# Mutating a nanobody against a Salmonella pentapeptide repeat protein

The target is a pentapeptide repeat-containing protein from Salmonella enterica.

Target sequence: MNSADLSKILEEHKVWITSMRESGSRANLRDANLRDANLRGANLRDANLRGADLRGANLRDANLRDANLCGANLCGANLRGANLRDANLRDANLCGADLRGANLRDAN

Starting nanobody, numbered sequentially along the chain: QVQLVESGGGLVQAGGSLTLSCVASGRTSSIRDMGWFRQAPGKEREFVAAIDWSDGSTNYADSVKGRFTISRDDAKNTVYLQMNSLKPEETAVYYCAALSLNYYNSGRRYNIYWGQGTQVTVSS

Predicted starting complex, target first:
Amino acid sequence: MNSADLSKILEEHKVWITSMRESGSRANLRDANLRDANLRGANLRDANLRGADLRGANLRDANLRDANLCGANLCGANLRGANLRDANLRDANLCGADLRGANLRDAN
Amino acid sequence: QVQLVESGGGLVQAGGSLTLSCVASGRTSSIRDMGWFRQAPGKEREFVAAIDWSDGSTNYADSVKGRFTISRDDAKNTVYLQMNSLKPEETAVYYCAALSLNYYNSGRRYNIYWGQGTQVTVSS
Repeated sequence: MNSADLSKILEEHKVWITSMRESGSRANLRDANLRDANLRGANLRDANLRGADLRGANLRDANLRDANLCGANLCGANLRGANLRDANLRDANLCGADLRGANLRDAN
Repeated sequence: QVQLVESGGGLVQAGGSLTLSCVASGRTSSIRDMGWFRQAPGKEREFVAAIDWSDGSTNYADSVKGRFTISRDDAKNTVYLQMNSLKPEETAVYYCAALSLNYYNSGRRYNIYWGQGTQVTVSS
């Protein structure tokens, strides 16, 4: 996935979140290739990341609360300080992920 | 399941201040966000402010930034909107909204619940 397409998706998603879902659109990143992507501080609350390839991605301080990460590959991802509260991590690969300071309350 | 009751509306002179309150009841543990919308006569309902129920982060419409403040008392399931420096064009019915995460057979979805509204009138 090129960076221009990702930026467009994230901008629409930011509008969706900040308007209480009244405008914009939910990020659909299902099965997306996000290997080594820079997502530091990204607002990915409630985003669809099912099956996404996030190997080596920078998700430091990202807001992933309620995000669907089922089956996502997060091997080697930087998740330091990320908010993963209520995230769906079922079948996610977290091998070598950096989770220091991440909030994993009620994640599964 | 979520019921919202607004209060604090009324008549105020331009440049004045009001505080709106909204108390949530019912299935409040599912609330993810609360916020305020407004609808002036003949206009579509527009977003005013919202607060994330987990971390307290806030978002505002550009037209109210710096003048309105949203805050919460999570022990009382109450959200407040402090409105300062009010303008006549901000005359509207103000609606409290709660965004709730609900689970269904087909998965999960957000539902939005609305209060009945409170009238704010700003005289010139």

All structures and changes in binding described here are computed predictions, not measurements.

## Variant 1

Ser54Lys with Ile112Thr is predicted to preserve affinity, and the starting design remains the parent. In CDR2, Lys54 still lies against target Arg65 but loses serine's hydrogen bond to it, while binder Asp55 gains a salt bridge there, perhaps in compensation. CDR3 residue 112 only grazes target Met20 and Glu22 either way.

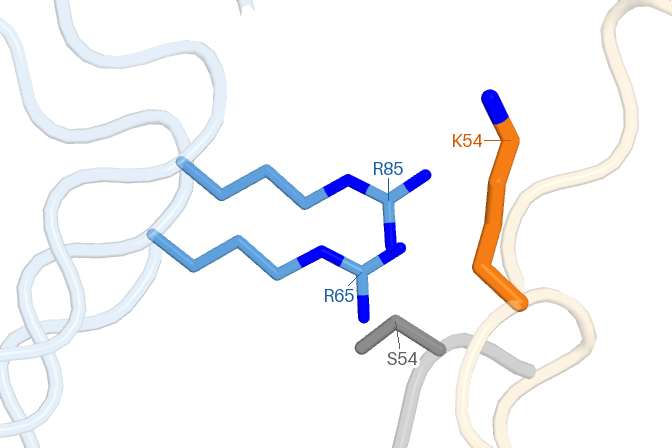
Ser54Lys beside target Arg65 and Arg85, with the old side chain gray, the new one orange and target residues blue. These views use one predicted model apiece and draw its polar contacts as dashes; the description keeps to bonds found in a majority of the models.

## Variant 2

The Met34Leu, Ser54Pro variant looks like a far better binder in the model and becomes the parent. Pro54 rests on target Arg65 without serine's hydrogen bond, and binder Asp55 again pairs with that arginine. CDR1 residue 34 still just brushes target Met20. Proline may stiffen CDR2 and leucine may improve internal packing, but their contributions cannot be separated.

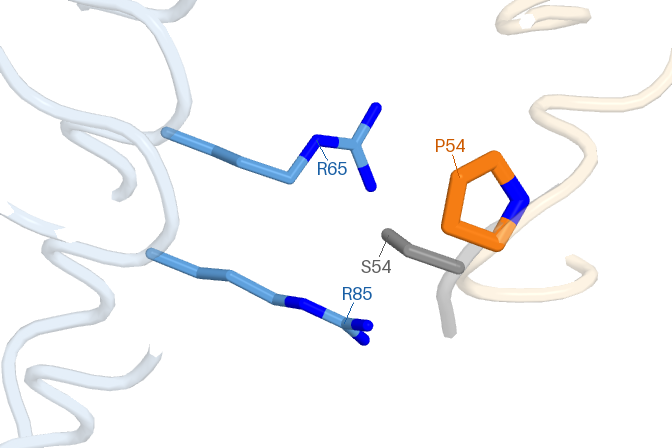
Ser54Pro beside target Arg65 and Arg85.

## Variant 3

The binder bearing Asp33Asn and Leu34Met is expected to stick far worse than the parent, which stays. In CDR1, the parent's Asp33 touches target Met20 and forms a salt bridge with target Arg45. The variant cannot be placed reliably. Losing that charge is a plausible cause, though the reversion at 34 may contribute.

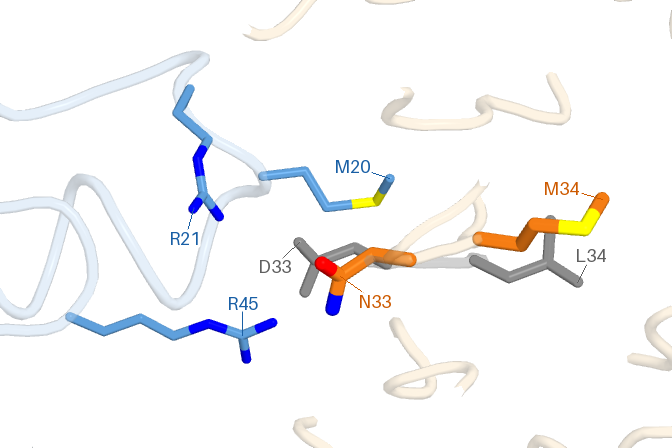
Asp33Asn and Leu34Met with target Met20, Arg21 and Arg45.

## Variant 4

Consider Leu34Met with Asn105Gly: predicted affinity falls sharply, and both are dropped. Residue 34 still grazes target Met20, and CDR3 residue 105 has no stable target contact either way, so local contacts explain little. Elsewhere, binder Phe47 leaves target Met20 and binder Asp52 loses its bridge to target Arg65, suggesting an indirect effect on loop shape.

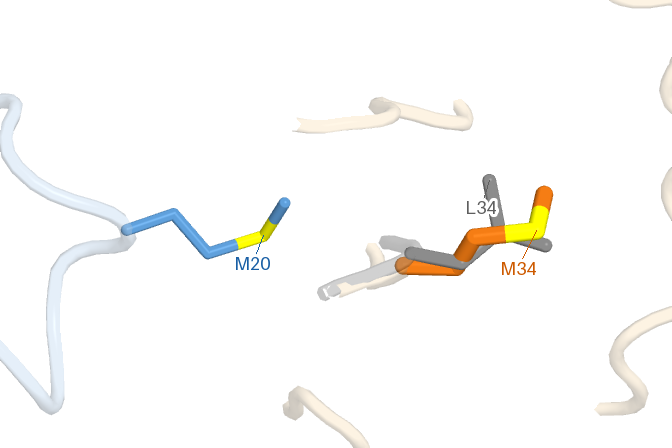
Leu34Met near target Met20.

## Variant 5

So, Asp33Asn with Asn59Thr versus the parent: the variant is predicted to bind much more weakly and is discarded. It has no dependable binding geometry. The charge that pairs Asp33 with target Arg45 is again gone, now with Leu34 intact, but replacing CDR2 Asn59, which lies against target Thr18, could also matter.

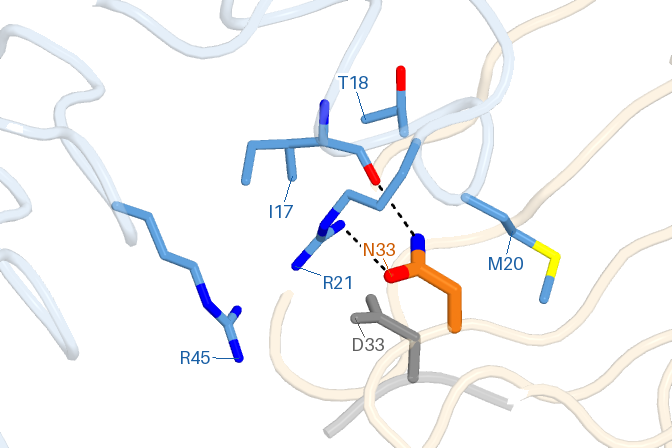
Asp33Asn with target Met20, Arg21 and Arg45.

## Variant 6

For Tyr103His with Tyr110Arg, both in CDR3, the prediction is favorable, making this the parent. Tyr110 hydrogen-bonds to target Arg21 and leans on target Asp46. Arg110 instead forms a salt bridge with that aspartate and lies along target Trp16 and Arg26, which may outweigh repulsion from target Arg21 and Arg26. His103 loses tyrosine's marginal contact with target Asp86, and its share is unknown.

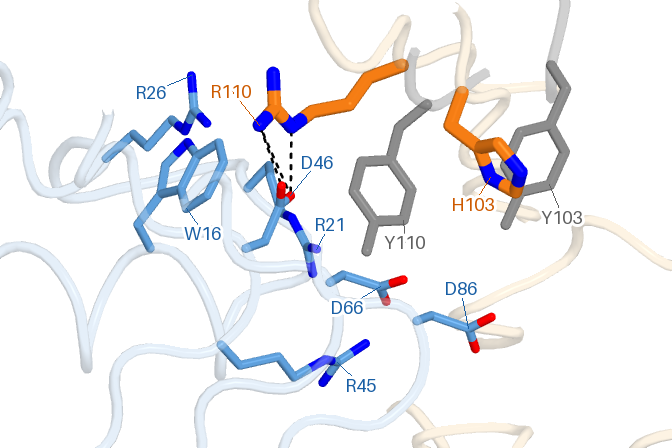
Tyr110Arg and Tyr103His with target Trp16, Arg21, Arg26, Asp46 and Asp86.

## Variant 7

Asn59Tyr with Leu99Ile is predicted to enhance affinity, and both are carried forward. Tyr59 keeps the contact with target Thr18, reaches target Met20 and hydrogen-bonds to the backbone of target Ile17. In CDR3, Ile99 keeps leucine's contact with target Arg21 and also meets the methionine. Either mutation could help by burying that nonpolar side chain.

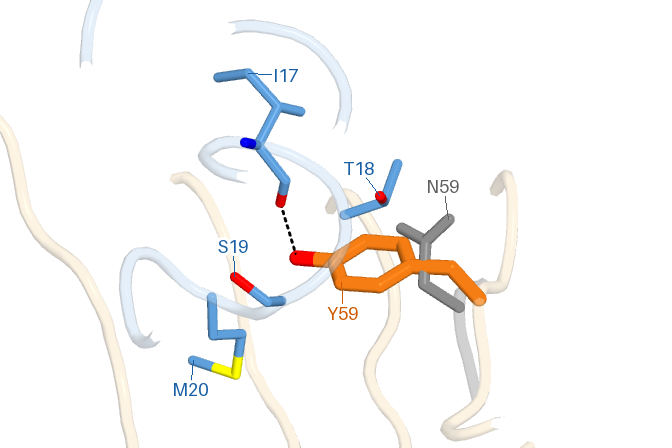
Asn59Tyr with target Ile17, Thr18, Ser19 and Met20.

## Variant 8

The Asp52Gln, Pro54Tyr variant is modelled as a far worse binder and is set aside. CDR2 Asp52 forms salt bridges with target Arg45 and Arg65, whereas neutral glutamine touches and hydrogen-bonds to Arg45 alone. Tyr54 still contacts target Arg65, but binder Asp55 loses its bridge there. Poorer charge pairing, the loss of proline's rigidity, or both may be responsible.

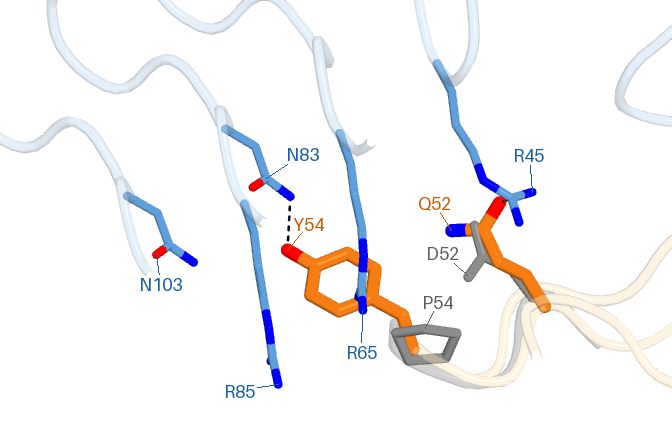
Pro54Tyr and Asp52Gln with target Arg45, Arg65 and Arg85.

## Variant 9

With Asp52Met and Arg108Ser, the binder is expected to hold on far less well, so the parent stands. Met52 touches target Arg45 but cannot form aspartate's salt bridges. CDR3 Arg108 hydrogen-bonds to the target backbone at Asp66, Ala67, Asp86 and Ala87, while the short serine merely brushes target Asp46. New contacts from binder His103 to target Asp66 and Asp86 apparently cannot compensate.

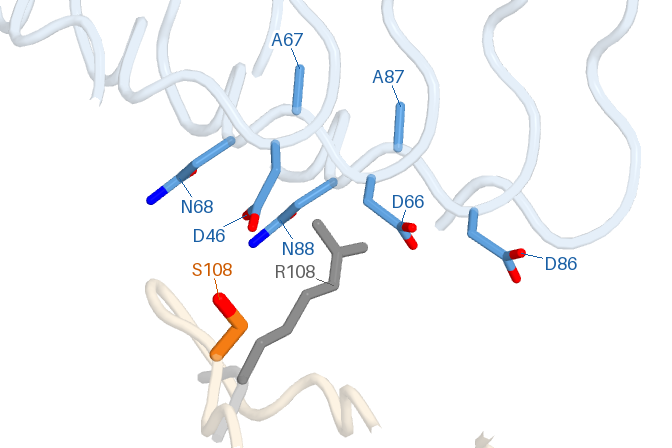
Arg108Ser with target Asp46, Asp66, Ala67, Asp86 and Ala87.

## Variant 10

Take Tyr59Phe with Ala98Leu: computed affinity is greatly lowered, and neither is kept. No trustworthy complex emerges. Phenylalanine lacks the hydroxyl that presumably bonds Tyr59 to the backbone of target Ile17. CDR3 Ala98 hardly meets target Met20, but a leucine there might crowd the base of the loop.

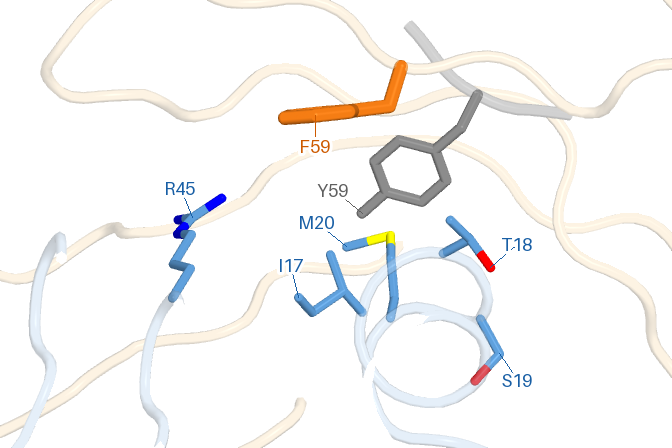
Tyr59Phe with target Ile17, Thr18, Ser19 and Met20.

## Variant 11

Set against the parent, Asp33His with Pro54Leu is predicted to bind much more weakly and is dropped. Asp33 now bridges target Arg21 as well as Arg45, a basic site that should suit histidine poorly. Leucine also removes proline's backbone constraint beside target Arg65. Without a reliable pose, both explanations remain tentative.

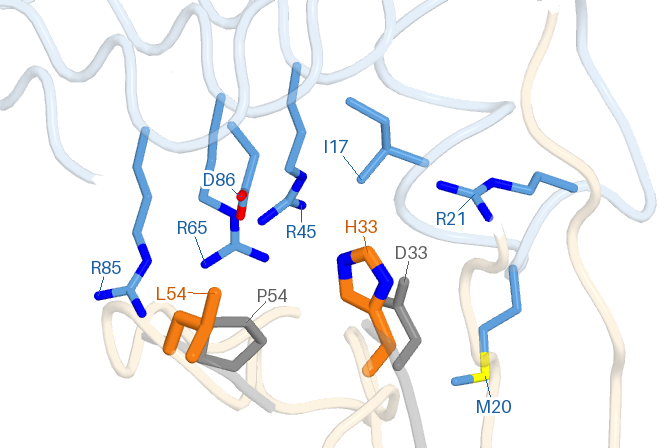
Asp33His and Pro54Leu with target Met20, Arg21, Arg45 and Arg65.

## Variant 12

For the reversions Tyr59Asn and Arg110Tyr, the predicted effect is unfavorable, and the parent stays. Asn59 retains target Thr18 but loses target Ile17 and Met20. Tyr110 leaves target Trp16 and touches target Asp46 without a salt bridge. Since binder Ile99 and His103 remain, Tyr59, Arg110 or both appear to contribute in their own right.

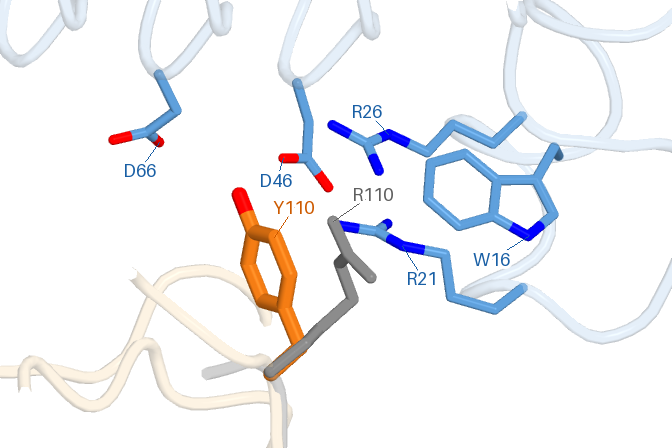
Arg110Tyr with target Trp16, Arg21, Arg26 and Asp46.

## Variant 13

Asp55Gln with Leu101Phe is computed to leave affinity about unchanged, so the parent is retained. Gln55 gives up the salt bridge to target Arg65, while CDR3 Phe101 keeps leucine's contact with target Asp66 and extends to target Asp46. Either the bridge is dispensable or the broader packing offsets its loss.

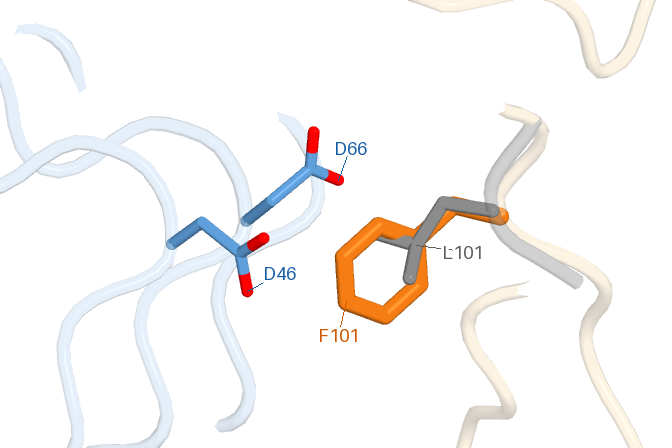
Leu101Phe with target Asp46 and Asp66.

## Variant 14

The Arg32Tyr, Asp55Leu variant looks far worse in predicted binding and is discarded. It has no well-defined pose. In CDR1, the parent's Arg32 forms salt bridges with target Asp66 and Asp86, which tyrosine cannot reproduce. Variant 13 tolerates losing the charge at 55, so suspicion falls on position 32, although leucine may carry its own cost.

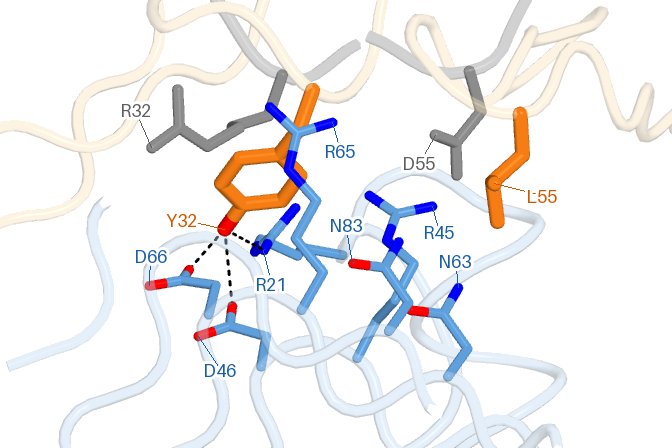
Arg32Tyr and Asp55Leu with target Arg45, Arg65 and Asp66.

## Variant 15

The binder carrying Arg32Tyr and Asp33Asn is predicted to stick far worse and is not kept. Its placement is uncertain. These mutations neutralize neighbors that meet opposite charges in the parent: target Asp66 and Asp86 for residue 32, and target Arg21 and Arg45 for residue 33. That complementarity probably helps orient CDR1.

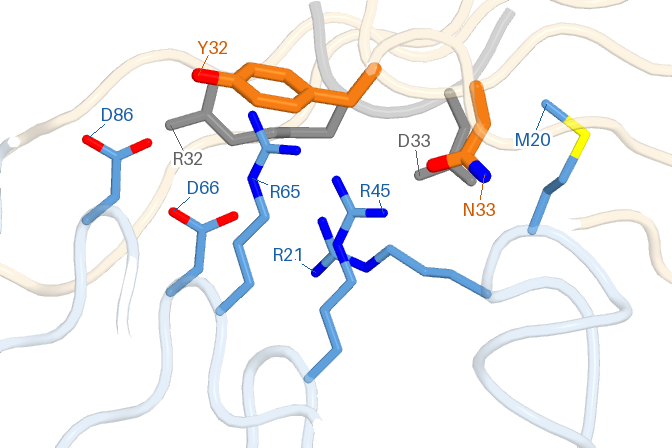
Arg32Tyr and Asp33Asn with target Arg21, Arg45, Asp66 and Asp86.

## Variant 16

Consider Pro54Gln with Ala97Trp: modelled affinity drops steeply, and the parent stands. No convincing pose is found. Ala97, at the base of CDR3, only skims target Met20 and may have no room for an indole, while glutamine could loosen the CDR2 turn beside target Arg65.

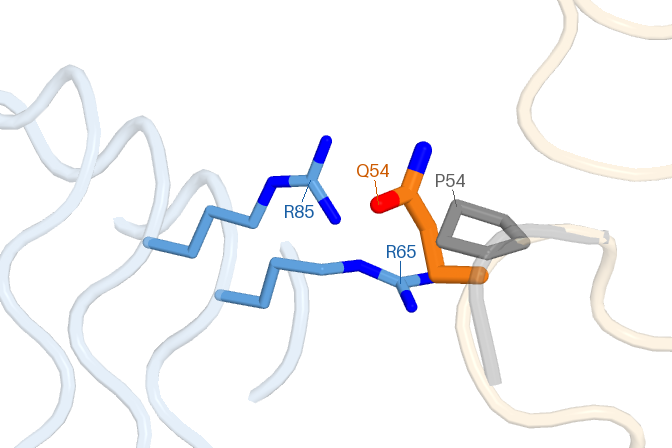
Pro54Gln laid onto the parent's pose, with target Arg65 and Arg85.

## Variant 17

So, Arg32Asn with Arg110His versus the parent: predicted binding is much weaker, and both are dropped. Asn32 hydrogen-bonds to target Arg65 but loses the bridges to target Asp66 and Asp86. His110 leaves target Trp16 and trades the bridge to target Asp46 for a hydrogen bond. Hydrogen bonding seems a poor substitute for charge at one or both sites.

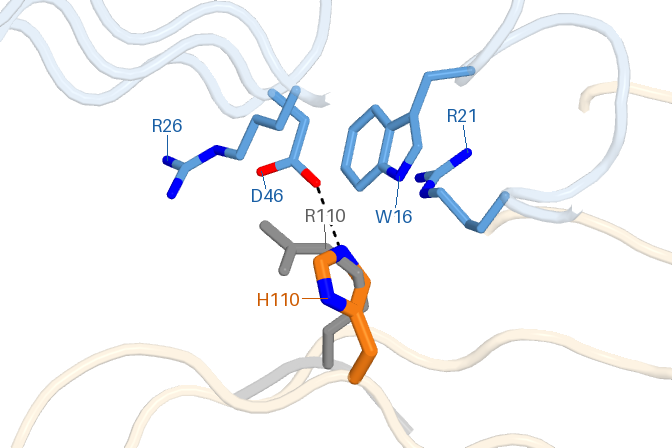
Arg110His with target Trp16, Arg21, Arg26 and Asp46.

## Variant 18

For Asp55Arg with Leu101Gly, the prediction is strongly unfavorable, and neither is adopted. The variant cannot be positioned with confidence. Arginine would turn attraction to target Arg65 into repulsion, and glycine removes the side chain resting on target Asp66. Either could explain the loss.

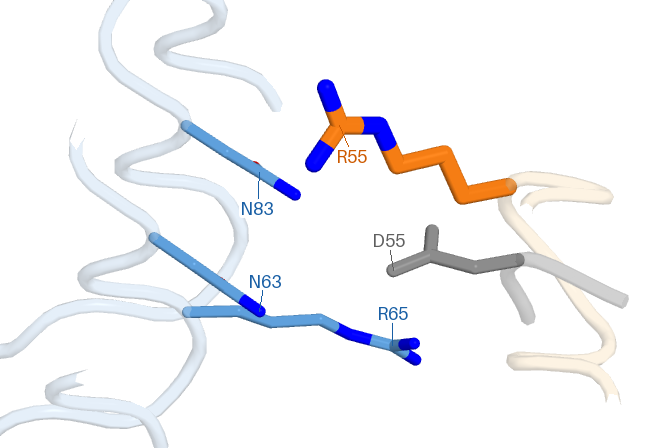
Asp55Arg with target Asn63, Arg65 and Asn83.

## The resulting design

The best design is variant 7, predicted to bind far better than the start, with a confidently modelled interface. It carries Met34Leu, Ser54Pro, Asn59Tyr, Leu99Ile, Tyr103His and Tyr110Arg.

Final sequence: QVQLVESGGGLVQAGGSLTLSCVASGRTSSIRDLGWFRQAPGKEREFVAAIDWPDGSTYYADSVKGRFTISRDDAKNTVYLQMNSLKPEETAVYYCAAISLNHYNSGRRRNIYWGQGTQVTVSS

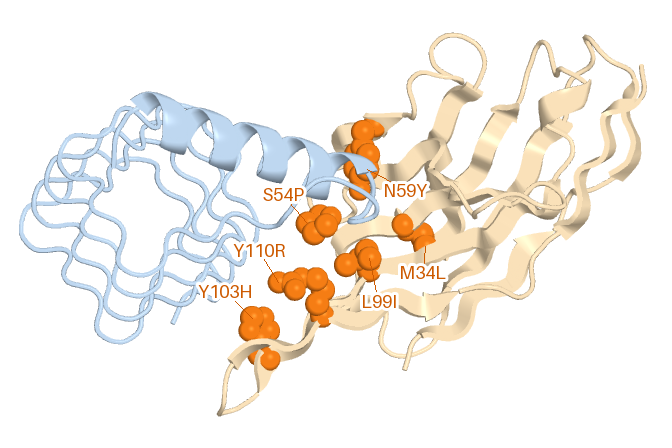
The final complex, with the target pale blue, the binder pale orange and side chains that differ from the start as orange spheres.

## What this target wants

Mutations come in pairs throughout, so single-position preferences are inferences. The predictions chiefly favor matched charges: aspartates at binder 33 and 52 facing target Arg21, Arg45 and Arg65, and arginines at binder 32 and 110 facing target Asp46, Asp66 and Asp86. They also favor a long hydrogen-bond donor, binder Arg108, to reach the target backbone.

Around target Met20, the favored models place a nonpolar surface made of framework Phe37 and Phe47 with binder Ala50, Tyr59 and Ile99, the tyrosine also bonding to the target backbone. Binder Leu34 and Pro54 are favored together, possibly for loop shape.

The predictions argue against neutralizing binder 32, 33 or 52 and, more tentatively, against bulk at 97 or 98. At binder 55 and 101, they tolerate glutamine with phenylalanine but strongly disfavor arginine with glycine.